Mutating a minibinder against an IPExxxVDY family protein

The target, an IPExxxVDY family protein from Bacteroidota: MDNSVLIALGIPEHGWLPVEIHHRDFHLEFAASDVLNDPIEELYNTVTNLQDNELRRTTWWLEPAAYFFDFERAGQSIVLTIIETQDLHGGSANNTLLLTIKGTDKEILEPFRIVLRQFCSQSYEENHWPYKLNENKLKSLM

The starting binder: VSRRRPYGRALTEEELEARIQFPTDYFRLLIEAGEANEEAIEDFIRALARLLAQLEEARRRAR

All structures and outcomes here are computed predictions, not laboratory measurements.

1. Q: What does Arg4→Gln + Pro6→Leu do in the binder's N-terminal loop? A: Computed binding goes down, and the mutant cannot be placed reliably on the target. Neither original residue has a steady target contact, so contacts do not explain the loss. The starting design remains the incumbent, the best so far.

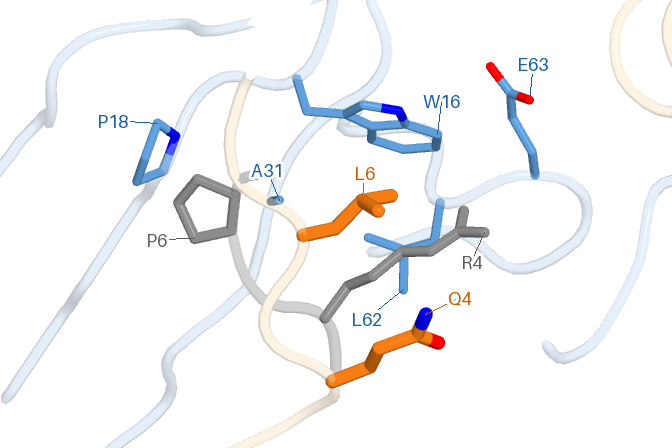
Arg4→Gln + Pro6→Leu overlaid on the earlier pose near target Trp16, Pro18 and Ala31, with old side chains gray, new ones orange and target residues blue. Here and below, any dashes link polar atoms that lie close in one sampled model; the text counts only contacts that most of the models share.

2. Q: How does Ala10→Leu, further along that loop, fare? A: It lowers computed binding and leaves the pose uncertain. Ala10 hydrogen-bonds to target His14 through its backbone, an arrangement a bulkier side chain may disturb.

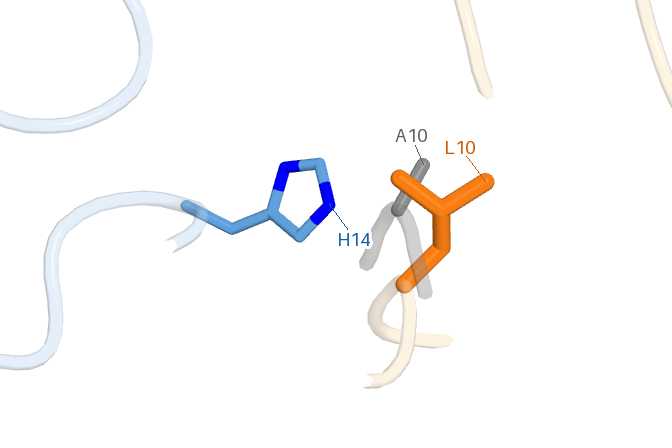
Ala10→Leu beside target His14.

3. Q: What follows from Leu51→Tyr in the binder's second helix? A: Computed binding falls, with no dependable pose. Leu51 rests against target Val35, and a large ring may fit poorly beside that small hydrophobic side chain.

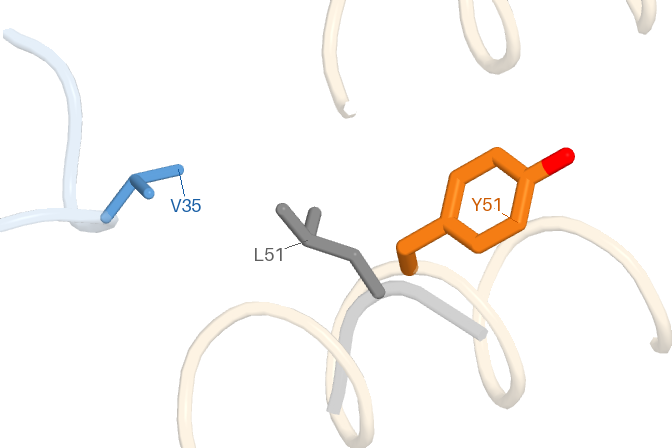
Leu51→Tyr beside target Val35.

4. Q: And Phe22→Glu, in the binder's first helix? A: Computed binding goes down, and the mutant's placement is unclear. Phe22 nestles among target Leu36, Trp61, Glu63, Pro64 and Leu88. Glutamate probably suits this mostly hydrophobic pocket badly, and could also repel Glu63.

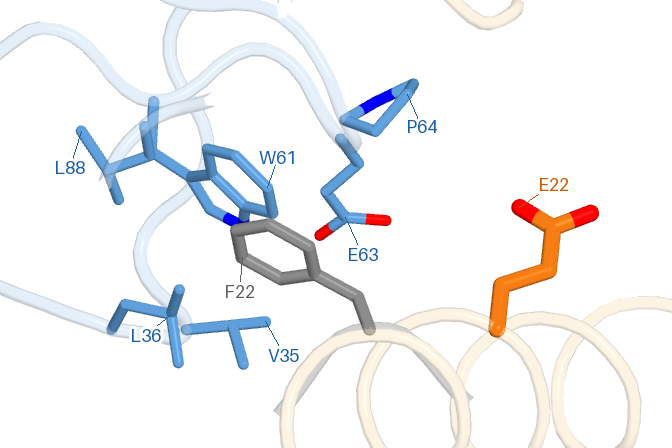
Phe22→Glu among target Leu36, Trp61, Glu63, Pro64 and Leu88.

5. Q: What is the effect of Arg19→Asn in the same helix? A: Computed binding drops, and no convincing complex emerges. Arg19 forms salt bridges with target Asp34 and Glu63, hydrogen-bonds to Ser33 and the His14 backbone, and lies against Trp16. Asparagine presumably lacks the reach and charge to maintain this network.

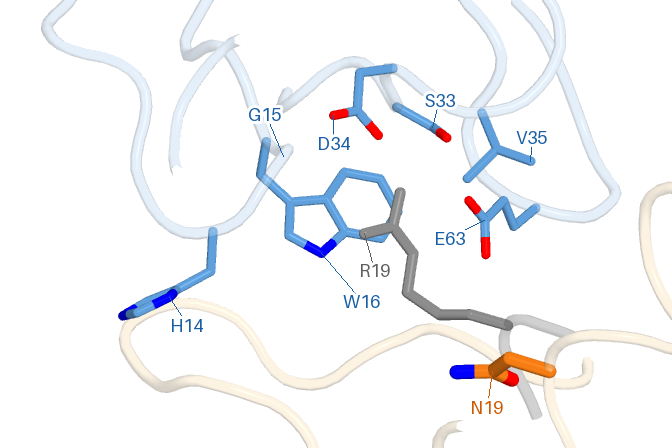
Arg19→Asn with target His14, Trp16, Ser33, Asp34 and Glu63.

6. Q: How does Phe22→Met + Leu29→Ala, both in the first helix, compare? A: Computed binding goes down sharply, without a trustworthy pose. Flexible methionine replaces the pocket's ring, while alanine shortens a side chain that touched target Leu88 and His89. Either could cost packing, and this mutant cannot separate them.

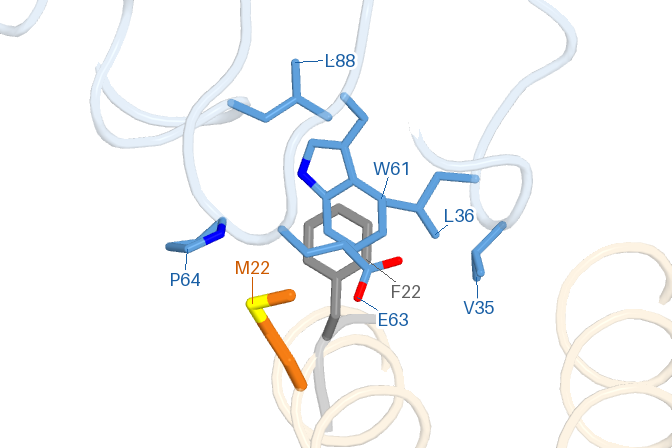
Phe22→Met with target Leu36, Trp61, Pro64 and Leu88.

7. Q: What does Ile45→Leu do in the second helix? A: Computed binding holds about level. Neither residue makes steady contact with the target, which likely explains why this conservative swap matters little. The incumbent stays.

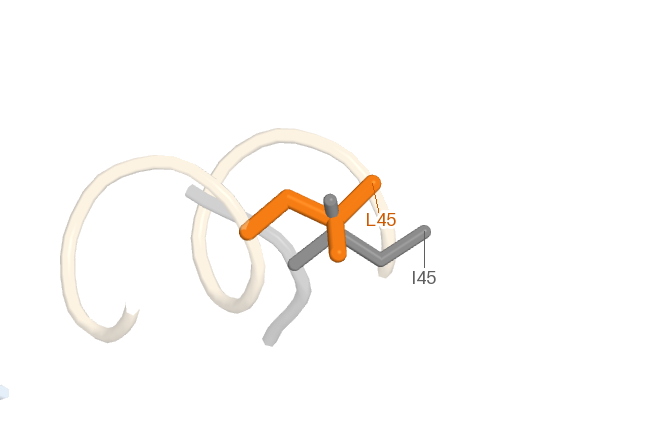
Ile45→Leu, with no target residue close enough to draw.

8. Q: What about Leu29→Tyr in the first helix? A: Computed binding is essentially unchanged. Leucine touches target Leu88 and His89, whereas tyrosine touches only His89. The ring seems to be accommodated without benefit, and it is not adopted.

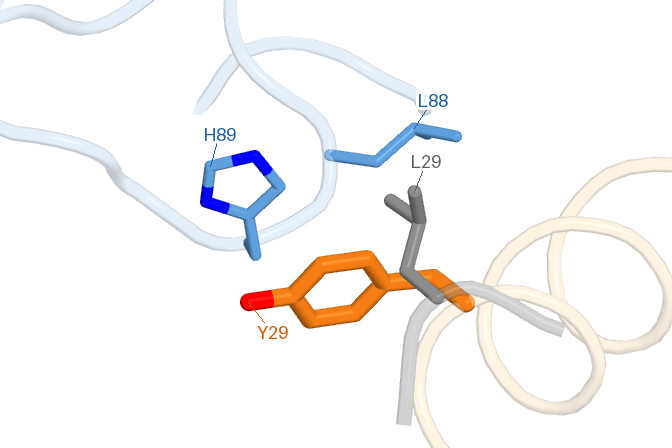
Leu29→Tyr beside target Leu88 and His89.

9. Q: How does Leu51→Phe turn out? A: Computed binding declines, and the pose becomes unreliable. Phenylalanine lacks tyrosine's hydroxyl yet also loses, suggesting that ring bulk or shape is the trouble next to target Val35.

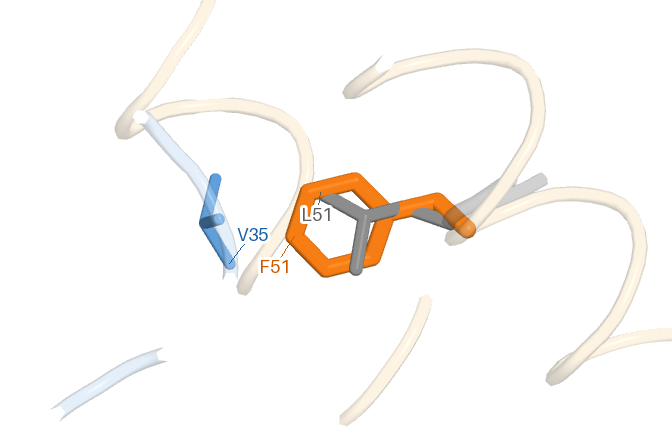
Leu51→Phe beside target Val35.

10. Q: What comes of Leu11→Pro in the N-terminal loop? A: Computed binding goes up, and this mutant becomes the incumbent. Proline sits against target His14, as leucine did. Elsewhere, binder Val1 leaves target Leu28, and binder Val1 and Arg3 lose backbone hydrogen bonds to target Glu29. These changes do not explain the gain, though proline may stiffen the loop in a useful shape.

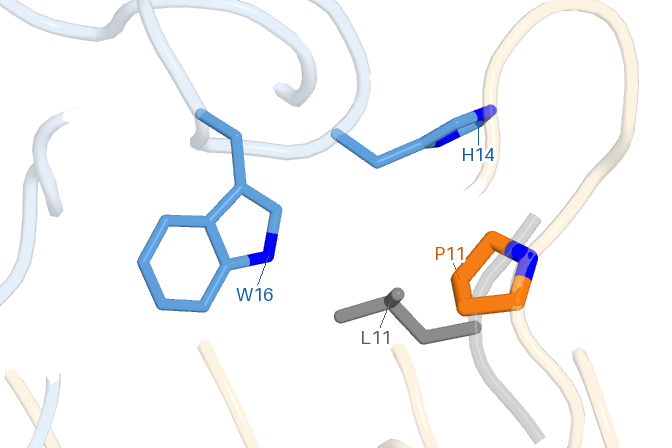
Leu11→Pro near target His14 and Trp16.

11. Q: How does Phe22→Leu compare with the incumbent? A: Computed binding falls steeply. Leucine still touches target Leu36, Glu63 and Leu88 but misses Val35, Trp61 and Pro64, and binder Tyr26 also loses Trp61. Binder Arg3 gains contacts with target Glu29 and Leu62, without making up the difference. Hydrophobicity alone appears insufficient: the pocket seems to need the broad aromatic ring.

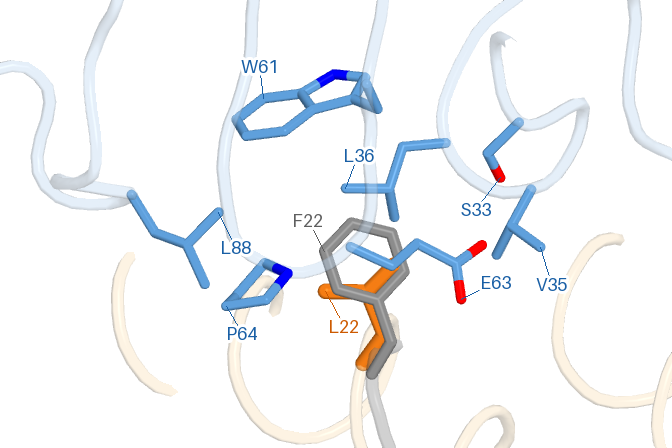
Leu22 replacing Phe22 among target Val35, Leu36, Trp61, Pro64 and Leu88.

12. Q: What happens with Arg4→Tyr + Phe22→Asn? A: Computed binding goes far down. Position 4 trades a salt bridge with target Glu29 for packing against Trp16. Asn22 merely grazes target Glu63, and binder Leu29 slips off target Leu88. The vacated pocket is the likely cause, given the other position 22 mutants, although neither mutation is tested alone.

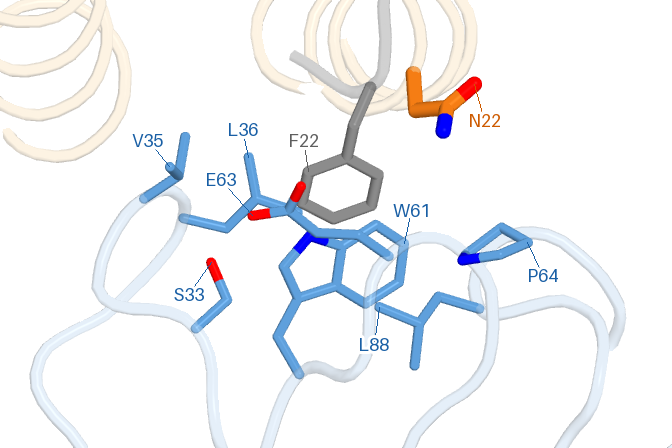
Phe22→Asn with target Leu36, Trp61, Glu63 and Leu88.

13. Q: What does Tyr7→Met + Tyr26→Phe, in the loop and first helix respectively, do? A: Computed binding barely moves, so the incumbent stands. Met7 keeps tyrosine's contacts with target Glu13 and Pro18, and Phe26 keeps those with Leu36, Trp61 and Leu88. Both sites seem to rely on packing more than on a hydroxyl.

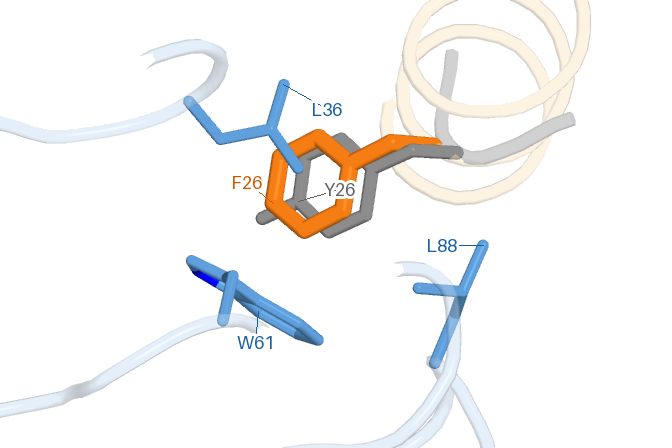
Tyr26→Phe beside target Leu36, Trp61 and Leu88.

14. Q: And Pro23→Leu, in the first helix? A: Computed binding rises sharply, making this the new incumbent. Both residues touch target Val35, but leucine may cover it better and, unlike proline, can donate a helical backbone hydrogen bond. Binder Arg19 adds a hydrogen bond to the target Gly15 backbone, and binder Arg3 gains packing with target Phe30 and Leu62, while binder Tyr26 loses target Trp61.

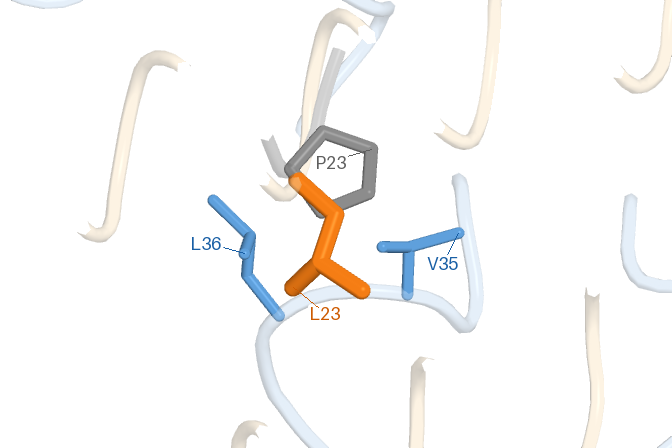
Pro23→Leu beside target Val35 and Leu36.

15. Q: How does Arg3→Phe + Leu51→Ala fare? A: There is a large fall in computed binding. Phe3 keeps contact with target Leu62 but gives up arginine's Glu84 salt bridge, Phe30 packing and backbone bonds to Glu29 and Ala31. Ala51 no longer reaches target Val35, and binder Arg19 loses its bonds to the target His14 and Gly15 backbone. Neither mutation can be blamed alone.

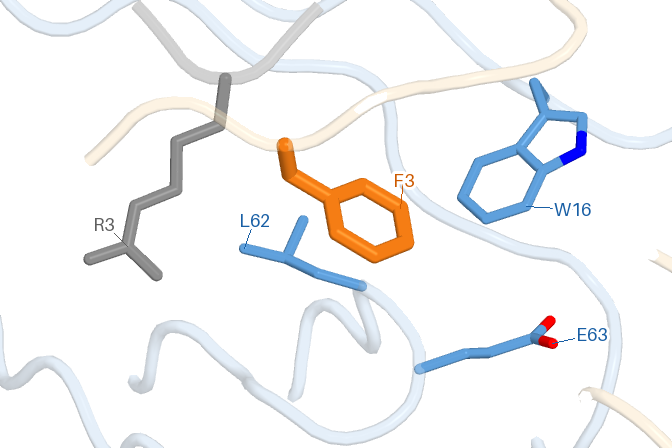
Arg3→Phe near target Trp16, Leu62 and Glu63, with the old binder overlaid on the new pose.

16. Q: What about Arg3→Phe + Arg5→Pro, both in the loop? A: Computed binding goes up, and the pair is carried forward. Phe3 exchanges arginine's contacts for packing on target Trp16, a strand residue. Pro5 keeps Trp16 and adds Ala31, losing a hydrogen bond to the target Leu62 backbone. Binder Pro6 now meets target His14, and binder Tyr7 meets Trp16. The loop appears to gather around the tryptophan, though credit belongs to the pair. This also hints that Ala51 drove the previous mutant's loss.

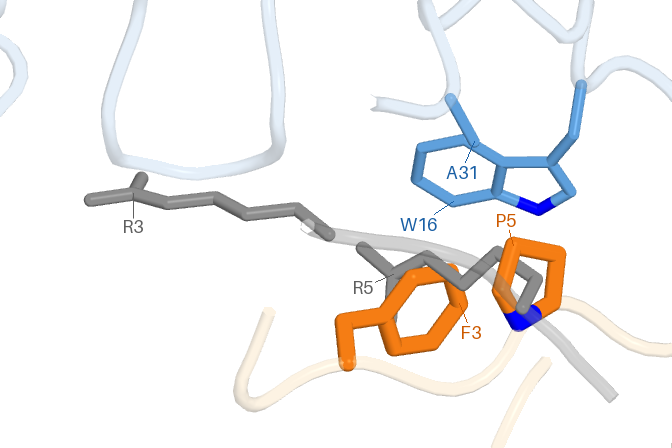
Arg3→Phe + Arg5→Pro beside target Trp16 and Ala31, with the old binder overlaid on the new pose.

17. Q: What results from Arg19→His + Tyr26→Arg in the first helix? A: Computed binding plunges, and the binder finds no clear placement. Histidine is shorter than arginine and mostly neutral, so it probably cannot bridge target Asp34 and Glu63. Arg26 brings charge where tyrosine lay against target Leu36 and Leu88. Either or both could be responsible.

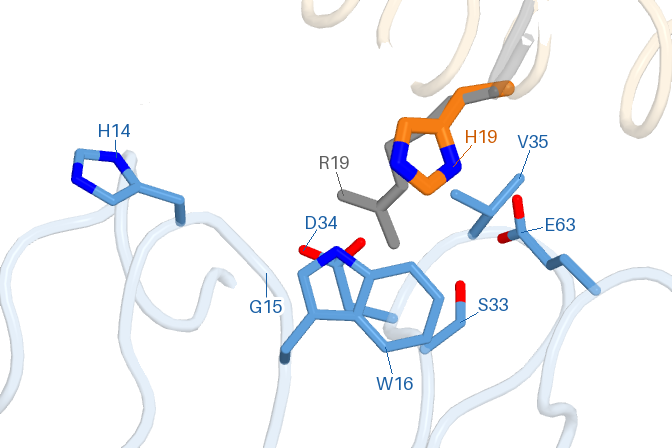
Arg19→His with target His14, Gly15, Ser33, Asp34 and Glu63.

18. Q: How does Leu29→Phe compare? A: Computed binding stays about the same, and leucine is retained. Like tyrosine, phenylalanine keeps target His89 and loses Leu88, so a ring again seems tolerated but unrewarded.

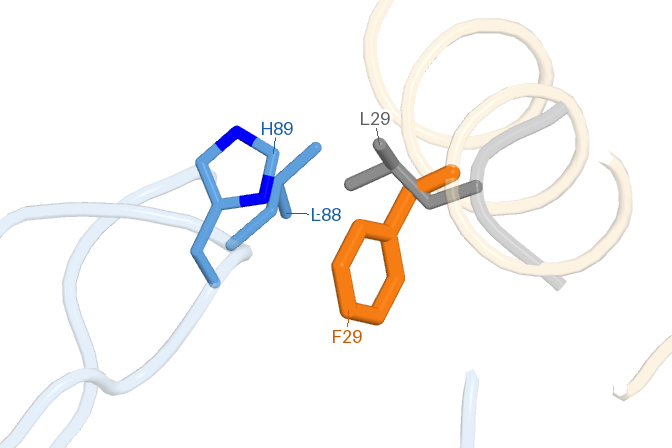
Leu29→Phe beside target Leu88 and His89.

The best design overall carries Arg3→Phe + Arg5→Pro + Leu11→Pro + Pro23→Leu. Its computed binding is far above that of the starting design, and its interface is confidently predicted.

Its sequence: VSFRPPYGRAPTEEELEARIQFLTDYFRLLIEAGEANEEAIEDFIRALARLLAQLEEARRRAR

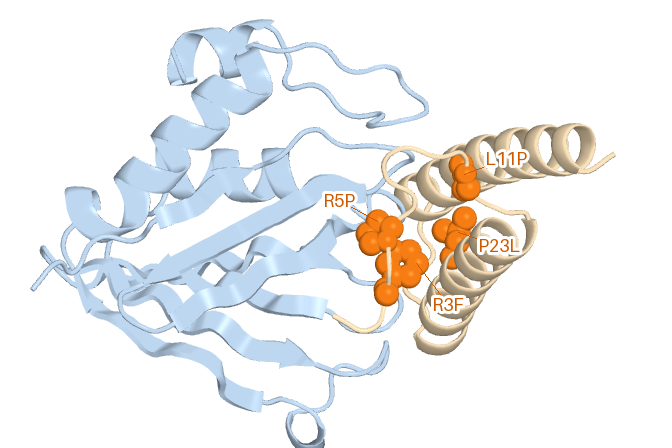
The final complex, with the target pale blue, the binder pale orange and side chains that differ from the start as orange spheres.

For this target, the predictions favor two anchors on the binder's first helix. Arg19 supplies a long, positive side chain for target Asp34 and Glu63, and Phe22 supplies an aromatic ring for the pocket around target Leu36, Trp61, Pro64 and Leu88. Leucines at binder positions 23 and 51 suit target Val35, and binder Arg50, never varied, also pairs with target Asp34.

In the binder's loop, the predictions favor Phe3 together with Pro5 against target Trp16, and Pro11 against target His14. Binder positions 7, 26 and 29 look more permissive, accepting the similar hydrophobic or aromatic residues tried.

The predictions argue against shorter, neutral residues at binder position 19, smaller or polar ones at 22, proline at 23, rings at 51 and leucine at 10. Alanine at 51 and arginine at 26 are also suspect, though each appears only alongside another mutation.